Scientist: The target is ferric uptake regulation protein, with this sequence: MKSFKKMLVDKGISPSMQRIKILEYLSKNRIHPTADDVYRALVKEIPTLSKTTVYNTLKAFTNKGILTALSVFENEVRYEYEQQPHIHFKCLKCGRIYDINEKYDYLNDKYIAGHKVIEHHVNLKGICKNCLEKEKEDE

The starting minibinder is: GIKRYEPELIIEPDDPDDPDRWQVEIDIFLYYDDDDDPDELISFVFVARKSELPLVRFLFSLL

Predicted complex (target, then binder):
């Protein structure tokens, strides 16, 4: 059994089976799911799971810093379990969001133009390498 | 053998359109040794009416 219960307690969230299962799903499935994706995946295993529970849990996890809410690229919110800072790349052709773990050393500055920087986010849009390969093959 | 257990009670609205529907989750974390990690989890999830919640809270307090 992983230490997810301890993590929730340390963050001031009362642990529950459903909350632990949601956290476990996100930690094991790094596919940037929406709240609806999480619900559809877990309701098969937890028939009592409600959409209300999923939405409130993801909000609580985000508010406590366990998850990052990714809303920059689209109208719907996607969620990511806490990890090292990295670059998010969205392919405008296939819609997939990639994690790029390249170091971004110039964004480590604590001050930019006299402003104190608390948080850095790098979000890119373009055509992913897979879609570029398909364009060459199909054309 | 069980060395200790930790019961938890979670009560939340089940349906925003029906204020009388509440989801109740009772989780019992079981520890067979002195580890910080529970060894087993017993879970009880059900829907209750608002009028039933005082009974649920009372029964939980006995755990």
């Amino acid at each position: 059994m992983k230490s997810f219960k301890k993590m929730l307690v340390d963050k001031g969230i009362s642990p529950s089976m459903q909350r632990i299962k949601i956290l476990e799903y996100l930690s094991k499935n790094r596919i940037h799911p929406t709240a609806d994706d999480v619900y559809r995946a877990l309701v098969k295993e937890i028939p009592t799971l409600s959409k209300t529970t999923v939405y409130n849990t993801l909000k609580a996890f985000t508010n406590k810093g366990i998850l990052t809410a990714l809303s920059v690229f689209e109208n719907e919110v996607r969620y990511e379990y806490e990890q090292q800072p990295h670059i998010h790349f969205k392919c405008l052709k296939c819609g997939r969001i990639y994690d790029i773990n390249e170091k971004y050393d110039y964004l480590n500055d604590k001050y930019i133009a006299g402003h104190k920087v608390i948080e850095h986010h790098v979000n890119l849009k373009g055509i992913c390498k897979n879609c570029l390969e398909k364009e060459k093959e199909d054309e | 053998g069980i060395k200790r257990y930790e019961p938890e009670l979670i009560i939340e609205p089940d349906d925003p359109d029906d204020p009388d529907r509440w989801q109740v989750e009772i989780d019992i974390f079981l520890y067979y040794d002195d580890d910080d990690d529970p060894d087993e989890l017993i879970s009880f999830v059900f829907v209750a009416r608002k009028s039933e919640l005082p009974l649920v809270r009372f029964l939980f307090s006995l755990l």

Colleague: All the structures and effects here are computed predictions of the binding interface, not measurements.

Scientist: What happens with E to W at position 8 and I to V at position 10 of the binder?

Colleague: Computed binding goes up sharply, and both changes are kept. The start has no reliable placement on the target. Now binder W8 rests against target V9, S14 and P15, and binder V10 against target R19. The broad ring plausibly suits that patch better than a charged glutamate, though the two changes aren't tested separately.

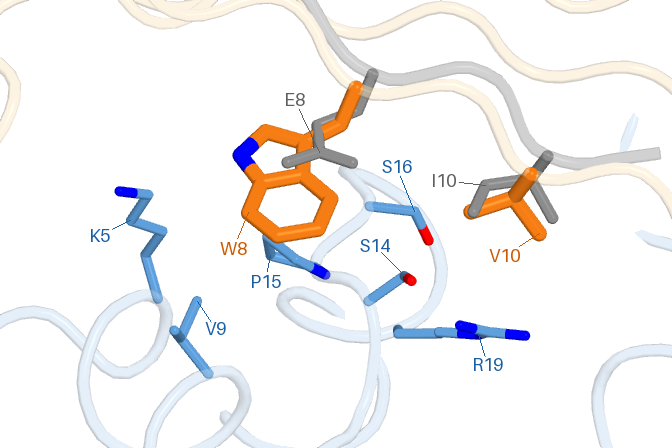
Binder E to W at position 8 and I to V at position 10, old side chains gray and new orange, with target K5, V9, S14, P15, S16 and R19 blue. Dashes in these pictures mark polar contacts in a single prediction; the text follows the consensus of the predictions, so the two can differ.

Scientist: And D to P at position 14, D to L at position 37 and P to N at position 38?

Colleague: Computed binding goes down, so these are dropped. Binder position 14 loses its backbone hydrogen bond to target T52, perhaps because proline constrains the loop. The other positions had only glancing contacts. Binder D15 gains a bond to target T52, but binder Q23 loses its bond to target Q18.

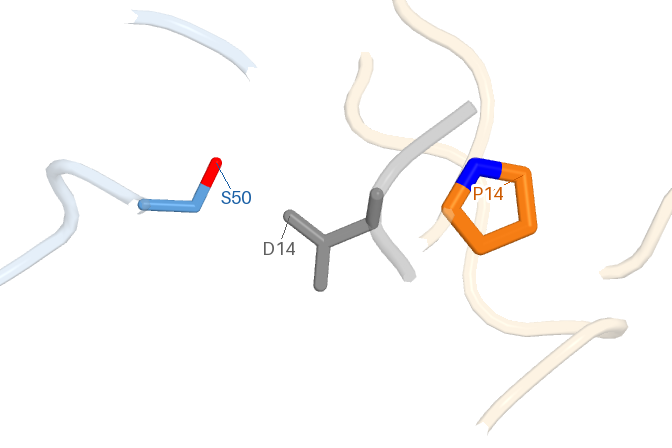
Binder D to P at position 14, with target S50.

Scientist: What about W to Y at both positions 8 and 22?

Colleague: That sends computed binding down. Binder Y8 keeps contact with target P15 but loses V9 and S14. Position 22 has no lasting target contact either way, so the smaller ring at 8 is the likelier cause.

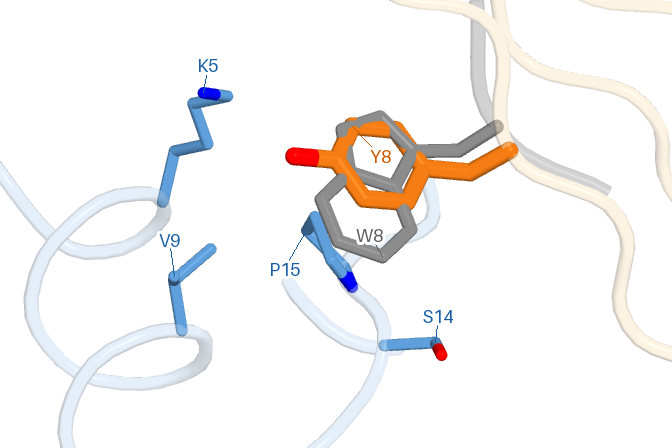
Binder W to Y at position 8, with target K5, V9, S14 and P15.

Scientist: How about E to D at position 6 and F to L at position 29?

Colleague: Computed binding goes far down, leaving no dependable placement. Binder E6 formed a salt bridge with target K5, while binder F29 lay against target K5, P15 and I20. Leucine may fill that patch less well, but either change could contribute.

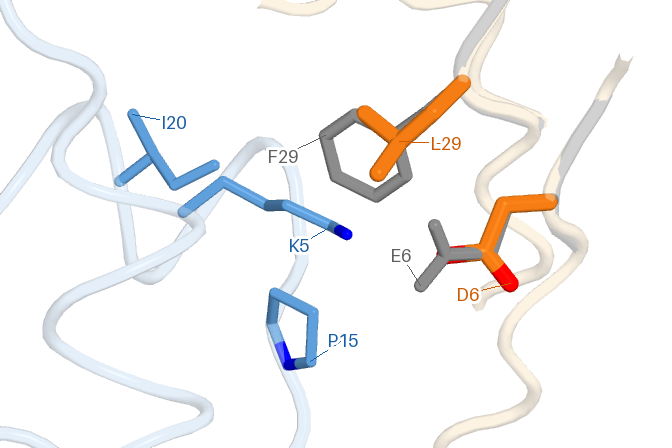
Binder E to D at position 6 and F to L at position 29, overlaid on the earlier pose, with target K5, P15 and I20.

Scientist: W to V at position 8, with Q to T at position 23?

Colleague: Computed binding goes down steeply, and the binder's position becomes uncertain. Binder Q23 hydrogen-bonded to target Q18, T53 and the T48 backbone. Threonine may not reach them, and valine offers much less surface than tryptophan.

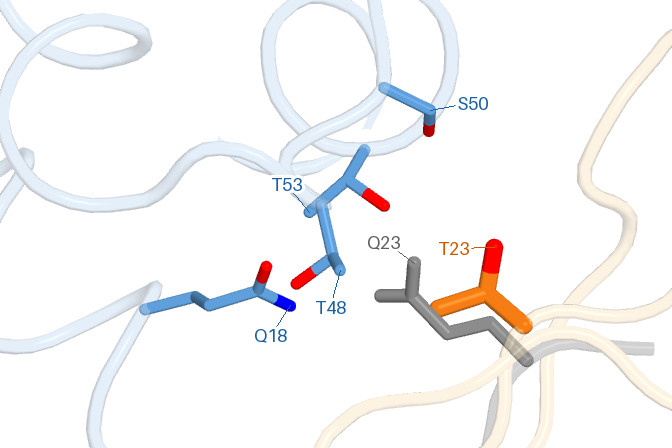
Binder Q to T at position 23, with target Q18, T48, S50 and T53.

Scientist: What of Q to Y at position 23 and L to G at position 41?

Colleague: Down goes computed binding, by a wide margin, with no trustworthy pose. Tyrosine probably cannot reproduce glutamine's hydrogen bonds, and glycine removes the binder side chain that leaned on target M17.

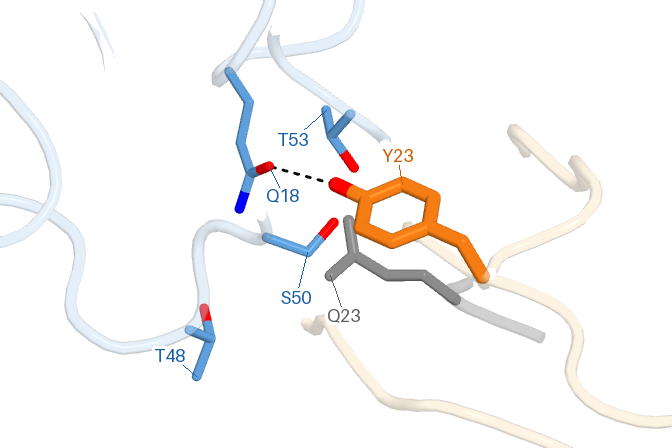
Binder Q to Y at position 23, with target Q18, T48, S50 and T53.

Scientist: And D to Q at position 27 with S to M at position 43?

Colleague: Computed binding goes down heavily, and no clear pose emerges. Both original residues sat against target M17, with binder D27 also hydrogen-bonding to its backbone. The longer replacements may crowd that spot.

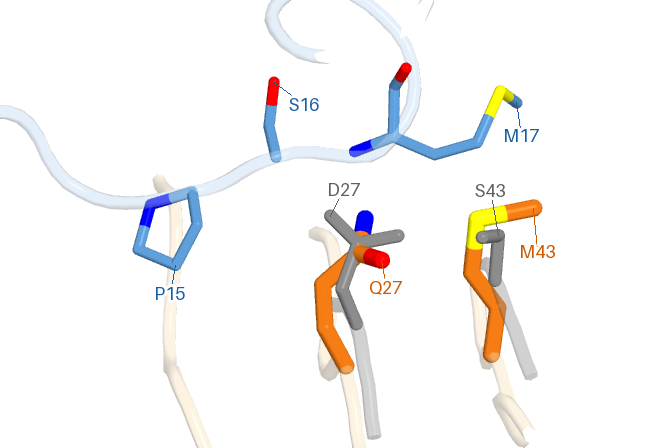
Binder D to Q at position 27 and S to M at position 43, with target P15, S16 and M17.

Scientist: F to E at position 29, Y to D at position 31 and S to L at position 43?

Colleague: This design takes computed binding far down and cannot be placed reliably. It removes binder Y31, which hydrogen-bonded to target K5, and adds bulk where the binder met target M17. A charge at binder position 29 probably also suits the nonpolar target P15 and I20 poorly.

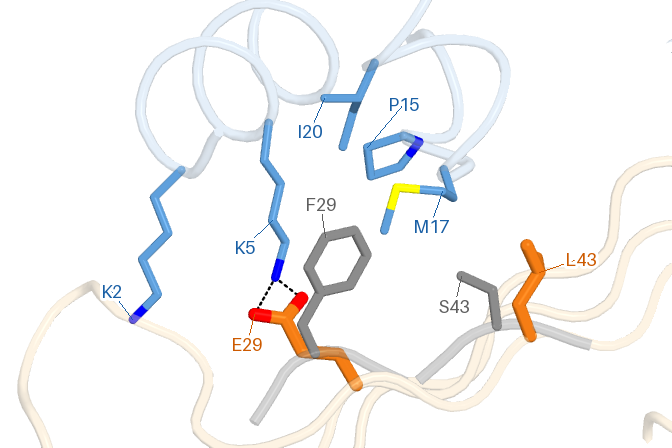
Binder F to E at position 29 and S to L at position 43, with target K5, P15, M17 and I20.

Scientist: What about P to L at position 13, P to F at position 16 and D to E at position 37?

Colleague: Computed binding goes up, and all three join the best design so far. Binder P16 only grazed target T52, whereas F16 makes a backbone hydrogen bond to it and lies against target T52, Y55 and N56. Positions 13 and 37 remain peripheral, so phenylalanine is the likely contributor, though it isn't tested alone.

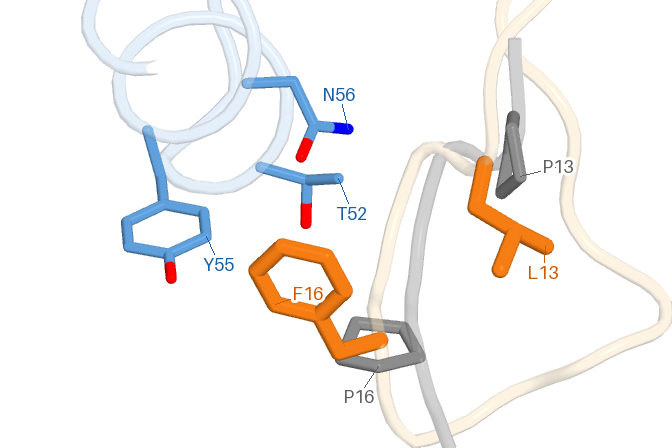
Binder P to L at position 13 and P to F at position 16, with target T52, Y55 and N56.

Scientist: V to Q at position 10 and S to V at position 43?

Colleague: Computed binding goes down a long way. Both positions keep their contacts, and binder Q10 adds a hydrogen bond to target R19. However, binder Q23 loses its bond to target T53, and binder E25 its bonds to target S16 and the Q18 backbone. Those losses may outweigh the gain.

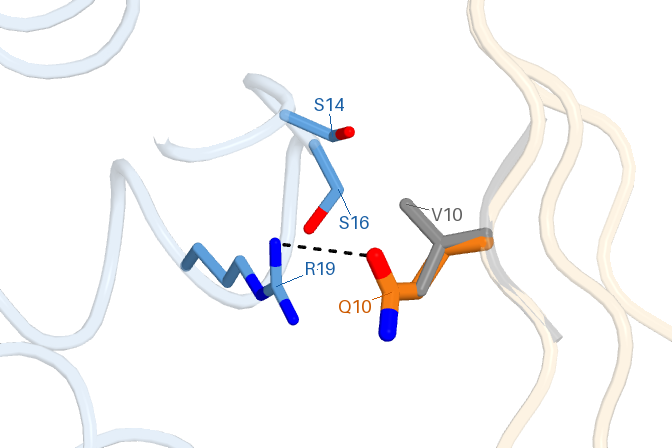
Binder V to Q at position 10, with target S14, S16 and R19.

Scientist: How do E to R at position 12, F to V at position 16 and F to I at position 29 fare?

Colleague: They drive computed binding far down, leaving the pose unresolved. Binder E12 formed a salt bridge with target R19, which arginine could repel. Both aromatic rings also give way to smaller, branched side chains.

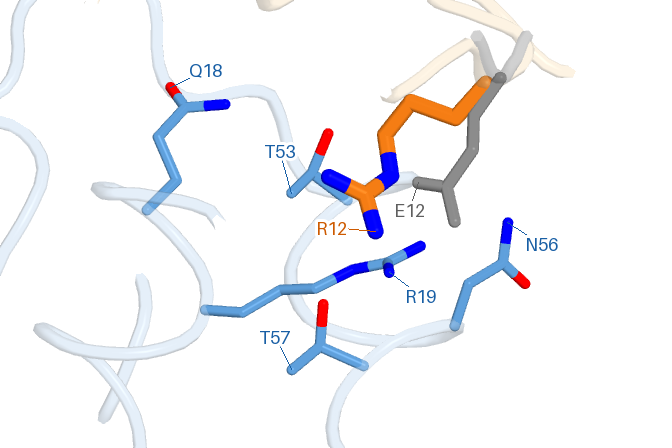
Binder E to R at position 12, overlaid on the earlier pose, with target Q18, R19, T53 and N56.

Scientist: And E to A at position 6 with D to I at position 15?

Colleague: Computed binding goes down sharply, with no convincing placement. Alanine cannot form binder E6's salt bridge to target K5. Binder D15 only brushed target T52, though replacing it could alter the loop.

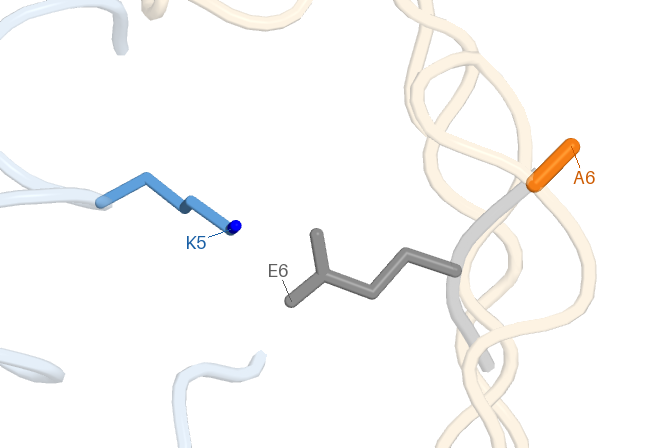
Binder E to A at position 6, overlaid on the earlier pose, with target K5.

Scientist: E to D at positions 6 and 12, plus D to P at position 15?

Colleague: Together they bring computed binding far down. Binder D6 keeps the salt bridge to target K5, but binder D12 loses the one to target R19. Also gone are binder D14's backbone bond to target T52, binder F16's contact with target N56 and binder Q23's bond to target Q18. Proline may distort the loop, though its effect isn't isolated.

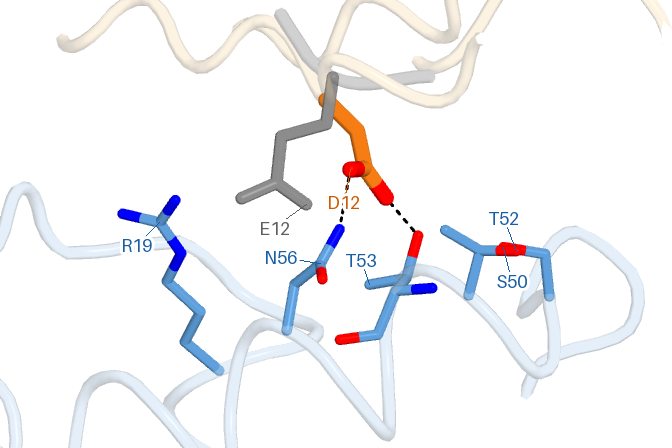
Binder E to D at position 12, with target R19, T52, T53 and N56.

Scientist: What about Q to N at position 23 and V to S at position 45?

Colleague: Computed binding goes down. Binder N23 only skims target Q18 and T53, suggesting it is too short for glutamine's bonds. Binder S45 trades packing against target T48 for a hydrogen bond, and binder E25 loses a bond to target Q18.

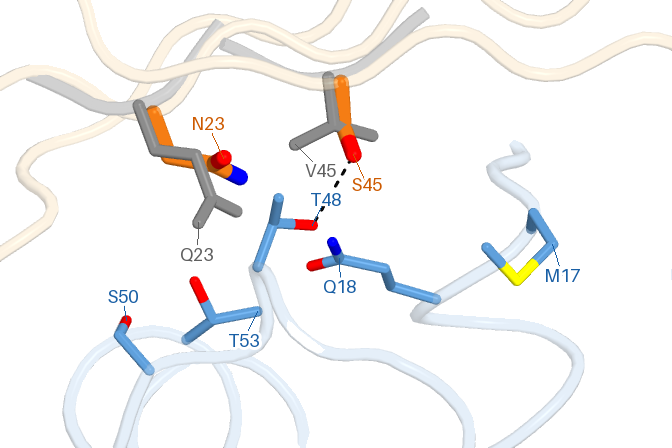
Binder Q to N at position 23 and V to S at position 45, with target Q18, T48 and T53.

Scientist: D to E at position 27 and L to F at position 41?

Colleague: Computed binding goes down steeply. Both larger residues still meet target M17, and binder E27 keeps the bond to its backbone, so the contacts don't explain the drop.

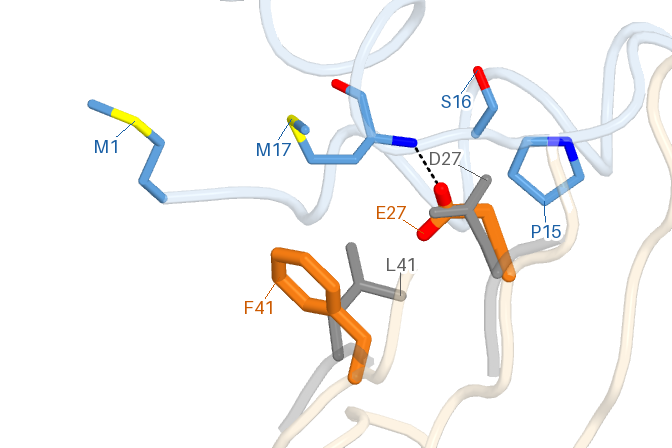
Binder D to E at position 27 and L to F at position 41, with target M1, P15, S16 and M17.

Scientist: And E to D at position 12 with D to T at position 27?

Colleague: Computed binding goes up, and both are kept. Binder D12 exchanges the salt bridge with target R19 for packing and a hydrogen bond with target N56. Binder T27 no longer packs against target M17, but retains the bond to its backbone and the contact with target S16. D12 also appeared in a much poorer design, so its value may depend on the accompanying changes.

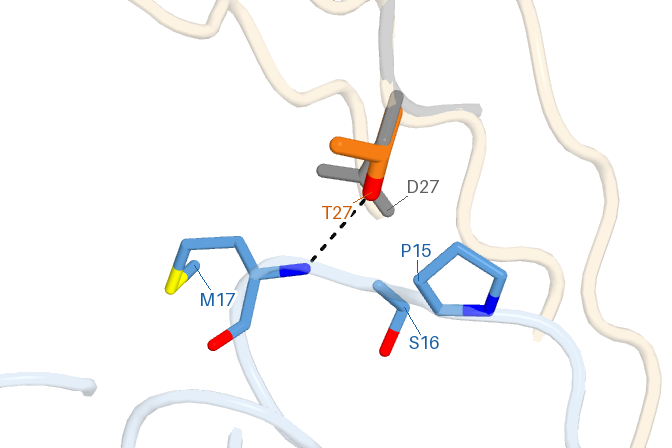
Binder D to T at position 27, with target P15, S16 and M17.

Scientist: Which design is best overall?

Colleague: That one, with predicted binding far above the start and a confidently modelled interface. It carries W8, V10, D12, L13, F16, T27 and E37: GIKRYEPWLVIDLDDFDDPDRWQVEITIFLYYDDDDEPDELISFVFVARKSELPLVRFLFSLL

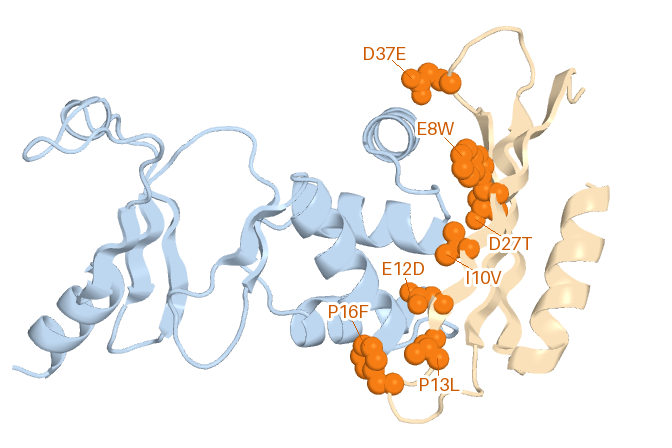
The final complex, target pale blue and binder pale orange, with side chains that differ from the start as orange spheres.

Scientist: What does this target want from a binder?

Colleague: The predictions favor large aromatic side chains: binder W8 on target V9, S14 and P15, binder F29 on target K5, P15 and I20, and binder F16 on target T52, Y55 and N56. They also favor polar groups with suitable reach: binder E6 and Y31 for target K5, binder Q23 and E25 around target Q18, and binder D12 for target N56, alongside a compact T27 at the target M17 backbone. Binder V10, L41 and V45 supply modest nonpolar packing.

Because changes came in groups, the cautions are inferences. The predictions argue against shrinking those rings, replacing binder Q23, putting proline at binder position 14 or 15, or lengthening or enlarging binder residues 27, 41 and 43 around target M17.